# Shaping a minibinder against an iron-only hydrogenase system regulator

A phenylalanine projected from a strand of the target, the iron-only hydrogenase system regulator from Bacillota, and an 89-residue minibinder gathered several side chains around it. All structures and binding effects described here, however plausible, were computed rather than measured.

Target sequence: MVPVFAKSSQTFLVGMQVPHRADLAPEVQSIITRYGQDIMGRFGIPSPDKNRGLIVLLMQEAAAVGRLTAELQEVAEIEVKTVAFD

Starting binder: GEEFDFEVIIEEEGDNYVVKVYYNEPLTPEEVAEYGGTLIETTPDRSVFVQRFNRKASGISLEQLFRISDAILEFFLEFLEEEERRRRQ

Modelled complex:
Amino acid sequence: MVPVFAKSSQTFLVGMQVPHRADLAPEVQSIITRYGQDIMGRFGIPSPDKNRGLIVLLMQEAAAVGRLTAELQEVAEIEVKTVAFD
Amino acid sequence: GEEFDFEVIIEEEGDNYVVKVYYNEPLTPEEVAEYGGTLIETTPDRSVFVQRFNRKASGISLEQLFRISDAILEFFLEFLEEEERRRRQ
Repeated sequence: MVPVFAKSSQTFLVGMQVPHRADLAPEVQSIITRYGQDIMGRFGIPSPDKNRGLIVLLMQEAAAVGRLTAELQEVAEIEVKTVAFD
Repeated sequence: GEEFDFEVIIEEEGDNYVVKVYYNEPLTPEEVAEYGGTLIETTPDRSVFVQRFNRKASGISLEQLFRISDAILEFFLEFLEEEERRRRQ
């Protein structure tokens, strides 16, 4: 039996901090939308002054997480962090 | 001031898990919708909203749910602490 990390019980949260949440760049939204089949849940909050926001995505495919985070990191001023669960 | 800044509670609702967030700022339905949520209640001091994910499609066990809930809270707390630090500068 050969383990396939992209398909086992592994779960990921992908958190991103985006500046000026009311003006989420169309690029960020487009990226998230393209990965819609891989996103099991979407959570988030604005900052108290509402000039920034946090989005957290629940995902379960390591390869999709890798591609999504790589695309997000190419967008200026986006900070991305991933947490994995077994 | 109040003791809690926000609180996250996860409950089962049909085929979904529901993440209920008690946030200590007023939010509009549009603001909550940008984050994939639904506004339940808002007052001058706070908002209550929910964010959902499919229980069956995710395959997430109850044990994993607790760890995920804690991690979501940790993301929120880290973000809010950084925002407060940024505002102090």

That residue, target Phe43, met binder Val19, Gln51, Phe53 and Ile72. The binder's second helix laid Phe75, Phe76 and Phe79 across the target's strands, while its first helix supplied Tyr35. Each variant carried substitutions in the binder and was compared with the reference, meaning the best design so far.

## 1. Positions 34, 49, 53 and 82

Glutamate 34 to glutamine, phenylalanine 49 to histidine, phenylalanine 53 to tyrosine and glutamate 82 to leucine together scored far below the starting design. Binder Phe53 had rested against target Phe43 and Leu58, and binder Glu82 had hydrogen-bonded to target Gln17. A hydroxyl may have suited that greasy patch poorly, but the variant could not be placed reliably, leaving the cause open.

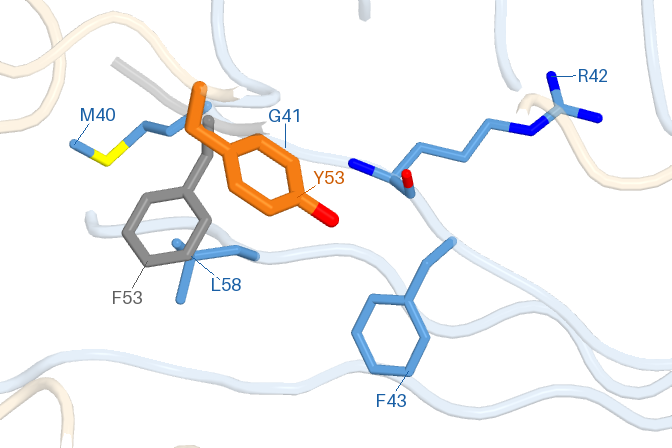
Phenylalanine 53 (gray) to tyrosine (orange), with target Met40, Phe43 and Leu58 in blue. Here and below, any dashes link polar atoms that lie close in one sampled model; a bond that most other predictions lack is treated as absent in the text.

## 2. Positions 29, 51 and 79

Proline 29 to alanine, glutamine 51 to glutamate and phenylalanine 79 to tyrosine were predicted to impair binding greatly. Tyr79 kept target Gln17, Arg52 and Leu54 but left Gly53 and the stretch from Ile45 to Ser47. The hydrogen bond from binder position 51 moved from the backbone of target Gly44 to that of Arg42. Binder Tyr23, Pro26 and Glu34 also lost hydrogen bonds, suggesting a widespread disturbance.

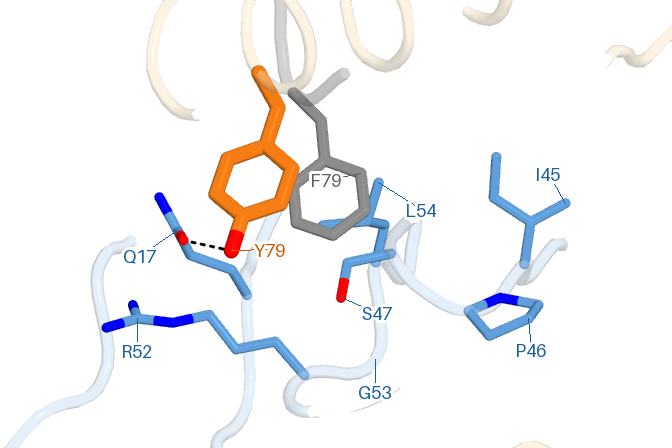
Phenylalanine 79 to tyrosine, near target Gln17, Ile45, Arg52 and Leu54.

## 3. Positions 10, 27, 29 and 79

With isoleucine 10 to proline, leucine 27 to valine, proline 29 to alanine and phenylalanine 79 to tyrosine, the design was expected to be a much weaker binder. Val27 still touched target Pro46, but binder Tyr79 moved away from target Ile45 toward Gly15, Met16 and Lys81. Proline, lacking a backbone hydrogen-bond donor, may also have disrupted the binder's first strand.

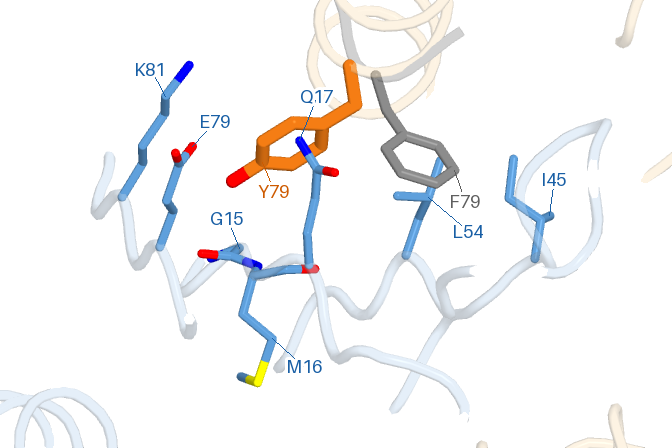
Phenylalanine 79 to tyrosine, with target Gly15, Met16, Gln17 and Lys81.

## 4. Positions 4, 25 and 58

Phenylalanine 4 to tyrosine, glutamate 25 to glutamine and serine 58 to alanine were predicted to improve binding, and this variant became the reference. Binder Tyr4 and Gln25 both settled against target Pro48, which the old glutamate had only grazed. The glutamine also bonded to that proline's backbone, plausibly because an amide can donate a hydrogen bond where a carboxylate cannot. Binder Ala58 added contact with target Met40. None of these loop substitutions was tested alone.

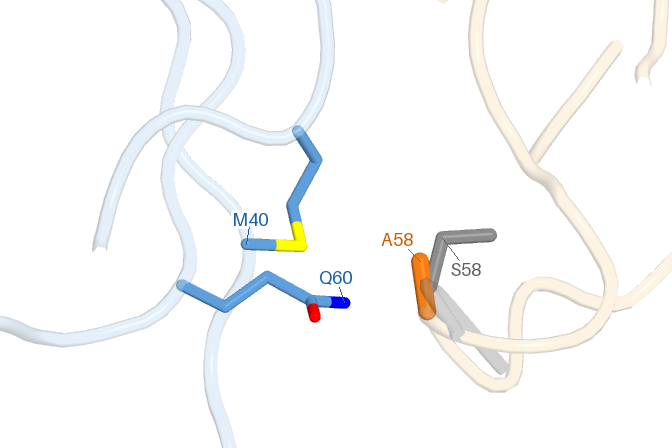
Serine 58 to alanine, beside target Met40 and Gln60.

## 5. Positions 23, 35, 53 and 76

Tyrosine 23 to arginine, tyrosine 35 to glutamine, phenylalanine 53 to leucine and phenylalanine 76 to histidine scored far below the new reference. The original rings had covered target Phe43 through Pro46, along with Leu54 and Leu58. No dependable arrangement emerged for the variant, perhaps because so much nonpolar surface vanished at once.

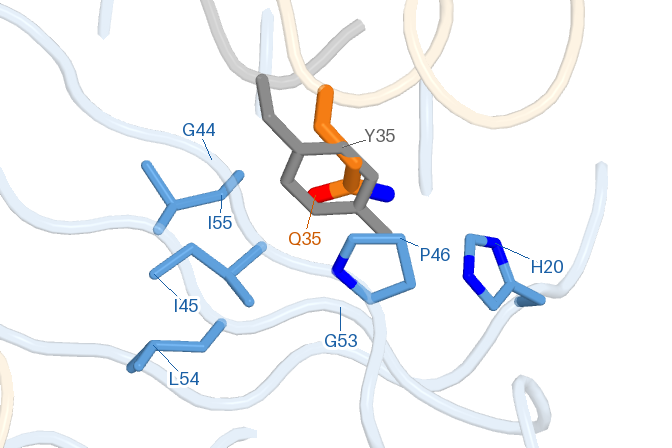
Tyrosine 35 to glutamine, with target Gly44, Ile45, Pro46 and Ile55.

## 6. Positions 10, 51, 58 and 69

Isoleucine 10 to glycine, glutamine 51 to histidine, alanine 58 to serine and serine 69 to valine scored far above the reference, and all were carried forward. His51 lay against target Phe43 and hydrogen-bonded to the backbone of Arg42 instead of Gly44. Its flat, polar ring may suit a spot offering both an aromatic neighbor and accessible backbone. Restoring binder Ser58 gave up target Met40, while binder Gly10 and Val69 made no lasting contact, so the contacts hardly explained so large a gain.

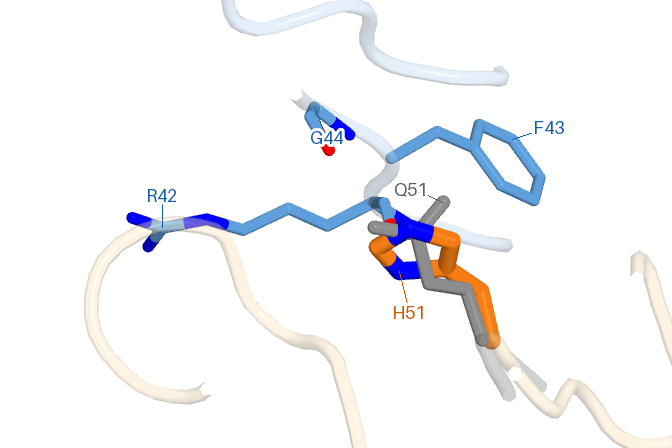
Glutamine 51 to histidine, beside target Arg42, Phe43 and Gly44.

## 7. Positions 51, 78, 82 and 83

A much weaker binder was expected from histidine 51 to leucine, glutamate 78 to proline, glutamate 82 to glutamine and glutamate 83 to leucine. The glutamates' salt bridges to target Lys81 and Arg52 disappeared, as did their hydrogen bond to Gln17, and the binder shifted. Its Leu51 touched target Phe43 but could not bond to Arg42. Proline probably distorted the second helix as well.

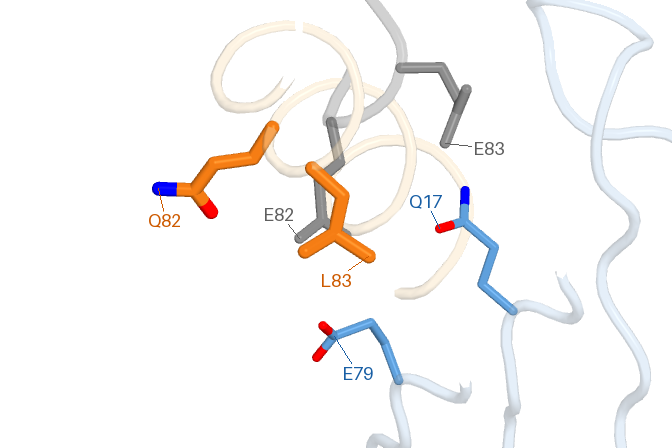
Glutamate 83 to leucine and glutamate 82 to glutamine near target Gln17 and Glu79, with the old binder overlaid on the new pose.

## 8. Positions 35, 36 and 79

Tyrosine 35 to asparagine, glycine 36 to glutamine and phenylalanine 79 to leucine were predicted to impair binding severely. Asn35 replaced broad ring contact with a hydrogen bond to the backbone of target Gly44. Binder Leu79 retained only target Gln17 and Leu54. Both smaller side chains let go of target Ile45, and new contact between binder Gln36 and target Arg42 apparently could not compensate.

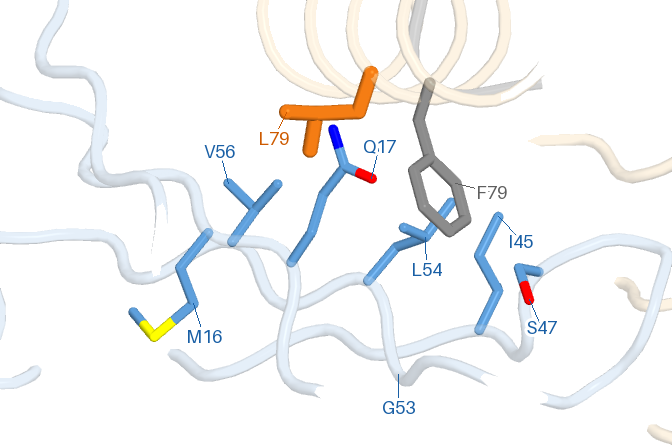
Phenylalanine 79 to leucine, among target Gln17, Ile45, Ser47 and Leu54.

## 9. Positions 35, 36 and 79 again

The combination of tyrosine 35 to asparagine, glycine 36 to glutamine and phenylalanine 79 to tyrosine scored far below the reference. The binder shifted, its Asn35 only brushing target Gly44 and its Tyr79 bonding to the backbone of target Gly15 and Met16. Since neither leucine nor tyrosine at 79 fared well here, suspicion fell on the shared substitutions at 35 and 36.

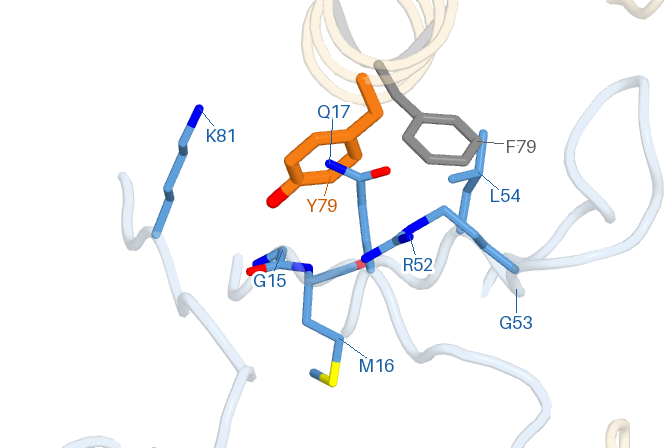
Phenylalanine 79 to tyrosine, near target Gly15, Met16, Leu54 and Lys81.

## 10. Positions 3, 26, 35 and 51

Glutamate 3 to aspartate, proline 26 to glutamate, tyrosine 35 to leucine and histidine 51 to methionine gave a design expected to bind far more weakly. Leu35 covered target Gly44 through Pro46 but no longer reached Gly53 through Ile55, hinting that hydrophobicity without tyrosine's reach was insufficient. Binder Met51 also lacked histidine's hydrogen bond to target Arg42.

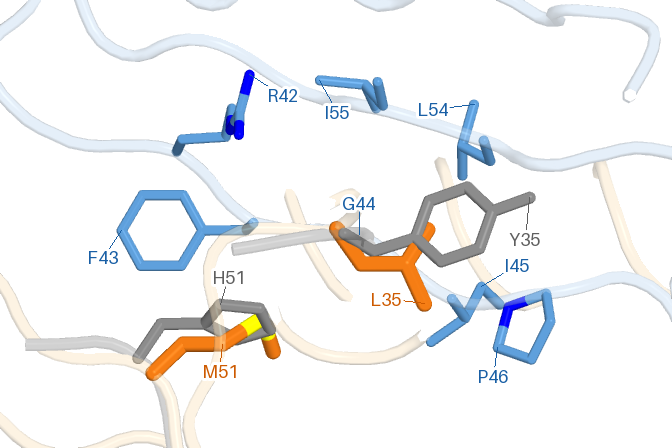
Tyrosine 35 to leucine and histidine 51 to methionine, along target Arg42 through Pro46.

## 11. Positions 64, 79 and 86

Glutamine 64 to valine, phenylalanine 79 to tryptophan and arginine 86 to glutamate scored far below the reference. Trp79 hydrogen-bonded to target Gln17 but lost Ile45, and binder Ile60 parted from target Leu58. Replacing binder Arg86 removed contact with target Arg52, along with a likely repulsion. The larger ring may have fitted awkwardly, though these modest changes did not clearly explain the drop.

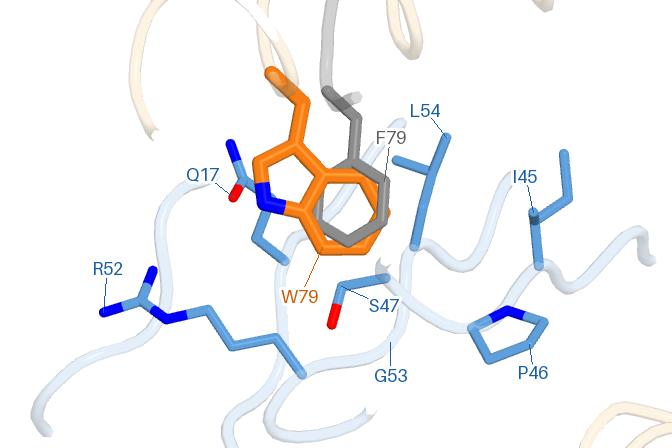
Phenylalanine 79 to tryptophan, among target Gln17, Ile45, Arg52 and Leu54.

## 12. Positions 51, 76 and 79

Histidine 51 to phenylalanine, phenylalanine 76 to methionine and phenylalanine 79 to tyrosine scored about level with the reference, which was retained. Phe51 lost the bond to target Arg42 but lay against Phe43 and Gly44. Binder Met76 still covered target Ile45 and Leu54. Here binder Tyr79 stayed on target Ile45 and bonded to the backbone of Gly53, so tyrosine seemed tolerable in this setting. Binder Arg67 also gained a salt bridge to target Asp86.

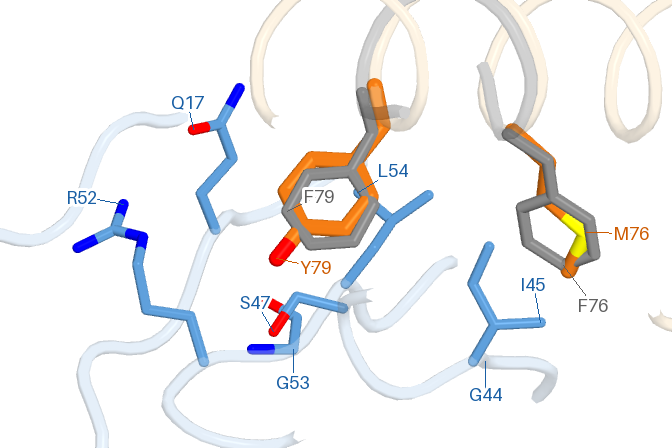
Phenylalanine 79 to tyrosine and phenylalanine 76 to methionine, with target Ile45, Gly53 and Leu54.

## 13. Positions 6, 51, 78 and 80

Phenylalanine 6 to tryptophan, histidine 51 to tyrosine, glutamate 78 to tyrosine and leucine 80 to methionine were predicted to impair binding sharply. Tyr78 touched target Lys81 without a salt bridge. Binder Met80 lost target Ile45, which binder Trp6 retained, and binder Tyr51 bonded to target Gly44 instead of Arg42. Added bulk and lost charge pairing may both have contributed.

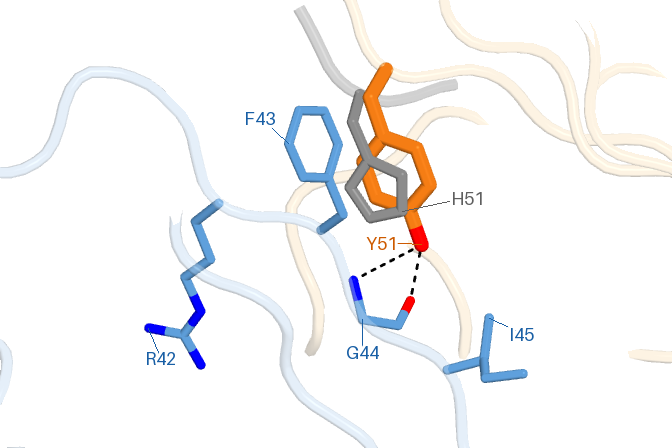
Histidine 51 to tyrosine, beside target Arg42 through Ile45.

## 14. Positions 51, 53, 76 and 78

With histidine 51 to phenylalanine, phenylalanine 53 to tryptophan, phenylalanine 76 to asparagine and glutamate 78 to tyrosine, a weaker binder was expected. Small, polar Asn76 scarcely reached target Leu54 and abandoned Phe43 through Ile45, while the salt bridge to target Lys81 disappeared. Binder Trp53 bonded to the backbone of target Arg42, possibly softening the loss.

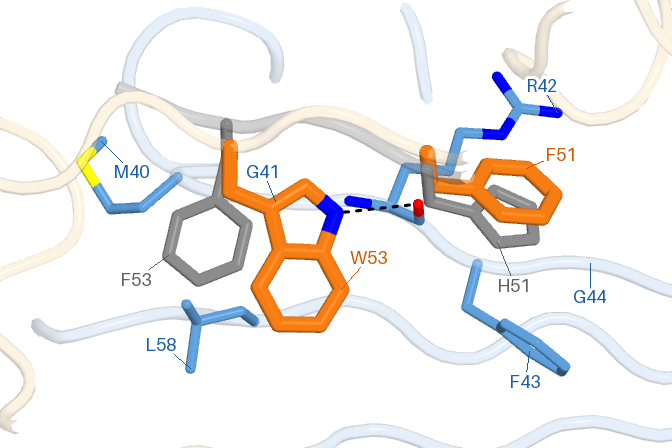
Phenylalanine 53 to tryptophan and histidine 51 to phenylalanine, around target Arg42, Phe43 and Leu58.

## 15. Positions 51, 69, 76 and 79

Histidine 51 to glutamine, valine 69 to serine, phenylalanine 76 to methionine and phenylalanine 79 to tyrosine scored far below the reference. Gln51 touched target Phe43 without bonding to Arg42, and binder Gln25 lost target Pro48. This design differed from variant 12 only at 51 and 69, implicating the loss of a ring, of valine, or of both. Position 69 had no persistent target contact, so any effect there was probably indirect.

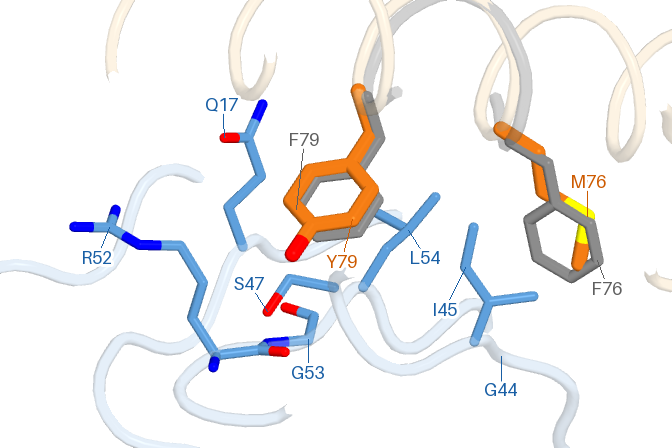
Phenylalanine 79 to tyrosine and phenylalanine 76 to methionine, near target Ile45, Arg52, Gly53 and Leu54.

## 16. Positions 58, 75 and 78

Serine 58 to leucine, phenylalanine 75 to alanine and glutamate 78 to asparagine were predicted to impair binding. Phe75 had spanned target Leu13, Gly15, Val56, Lys81 and Val83, a surface that alanine left uncovered. Neutral binder Asn78 lost the salt bridge to target Lys81. New contacts from binder Leu58 to the target's Met40 and Leu58 apparently did not make up the difference.

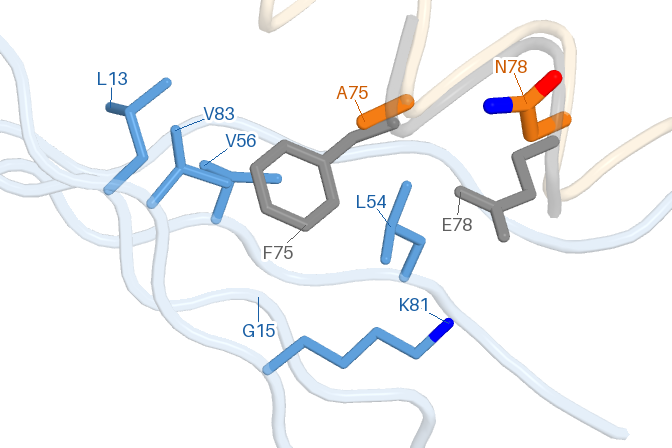
Phenylalanine 75 to alanine and glutamate 78 to asparagine, with target Leu13, Val56, Lys81 and Val83.

## What the predictions favored

The best design was variant 6, expected to be a far stronger binder than the start. It carried phenylalanine 4 to tyrosine, isoleucine 10 to glycine, glutamate 25 to glutamine, glutamine 51 to histidine and serine 69 to valine.

Final binder: GEEYDFEVIGEEEGDNYVVKVYYNQPLTPEEVAEYGGTLIETTPDRSVFVHRFNRKASGISLEQLFRIVDAILEFFLEFLEEEERRRRQ

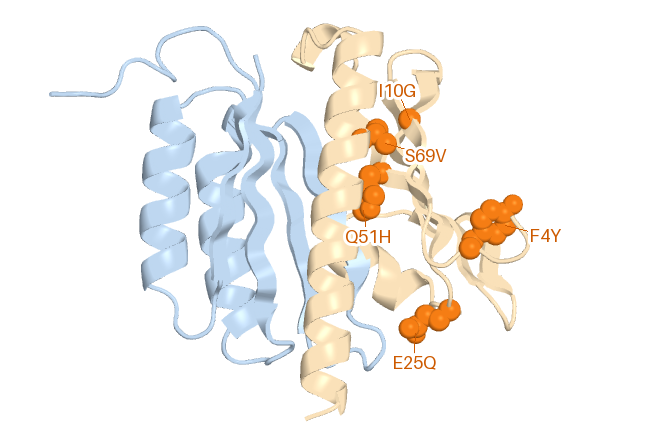
The final complex, with the target pale blue, the binder pale orange and side chains differing from the start as orange spheres.

Because substitutions always came in groups, preferences at single positions remained inferences. The predictions favored broad nonpolar coverage of the target's strands: binder Tyr35 reaching from target Gly44 to Ile55, binder Phe53 beside target Phe43, binder Phe75 over target Leu13 and Val56, and binder Phe76 and Phe79 on target Ile45 and Leu54. Histidine suited binder position 51, although phenylalanine there was tolerated together with methionine at 76 and tyrosine at 79.

Around this core, the favored binder offered Gln25 to the backbone of target Pro48, and glutamates at 78 and 83 to target Lys81 and Arg52. The predictions argued against replacing the central rings with small or strongly polar side chains, removing those charge pairs, or putting proline within a strand or helix.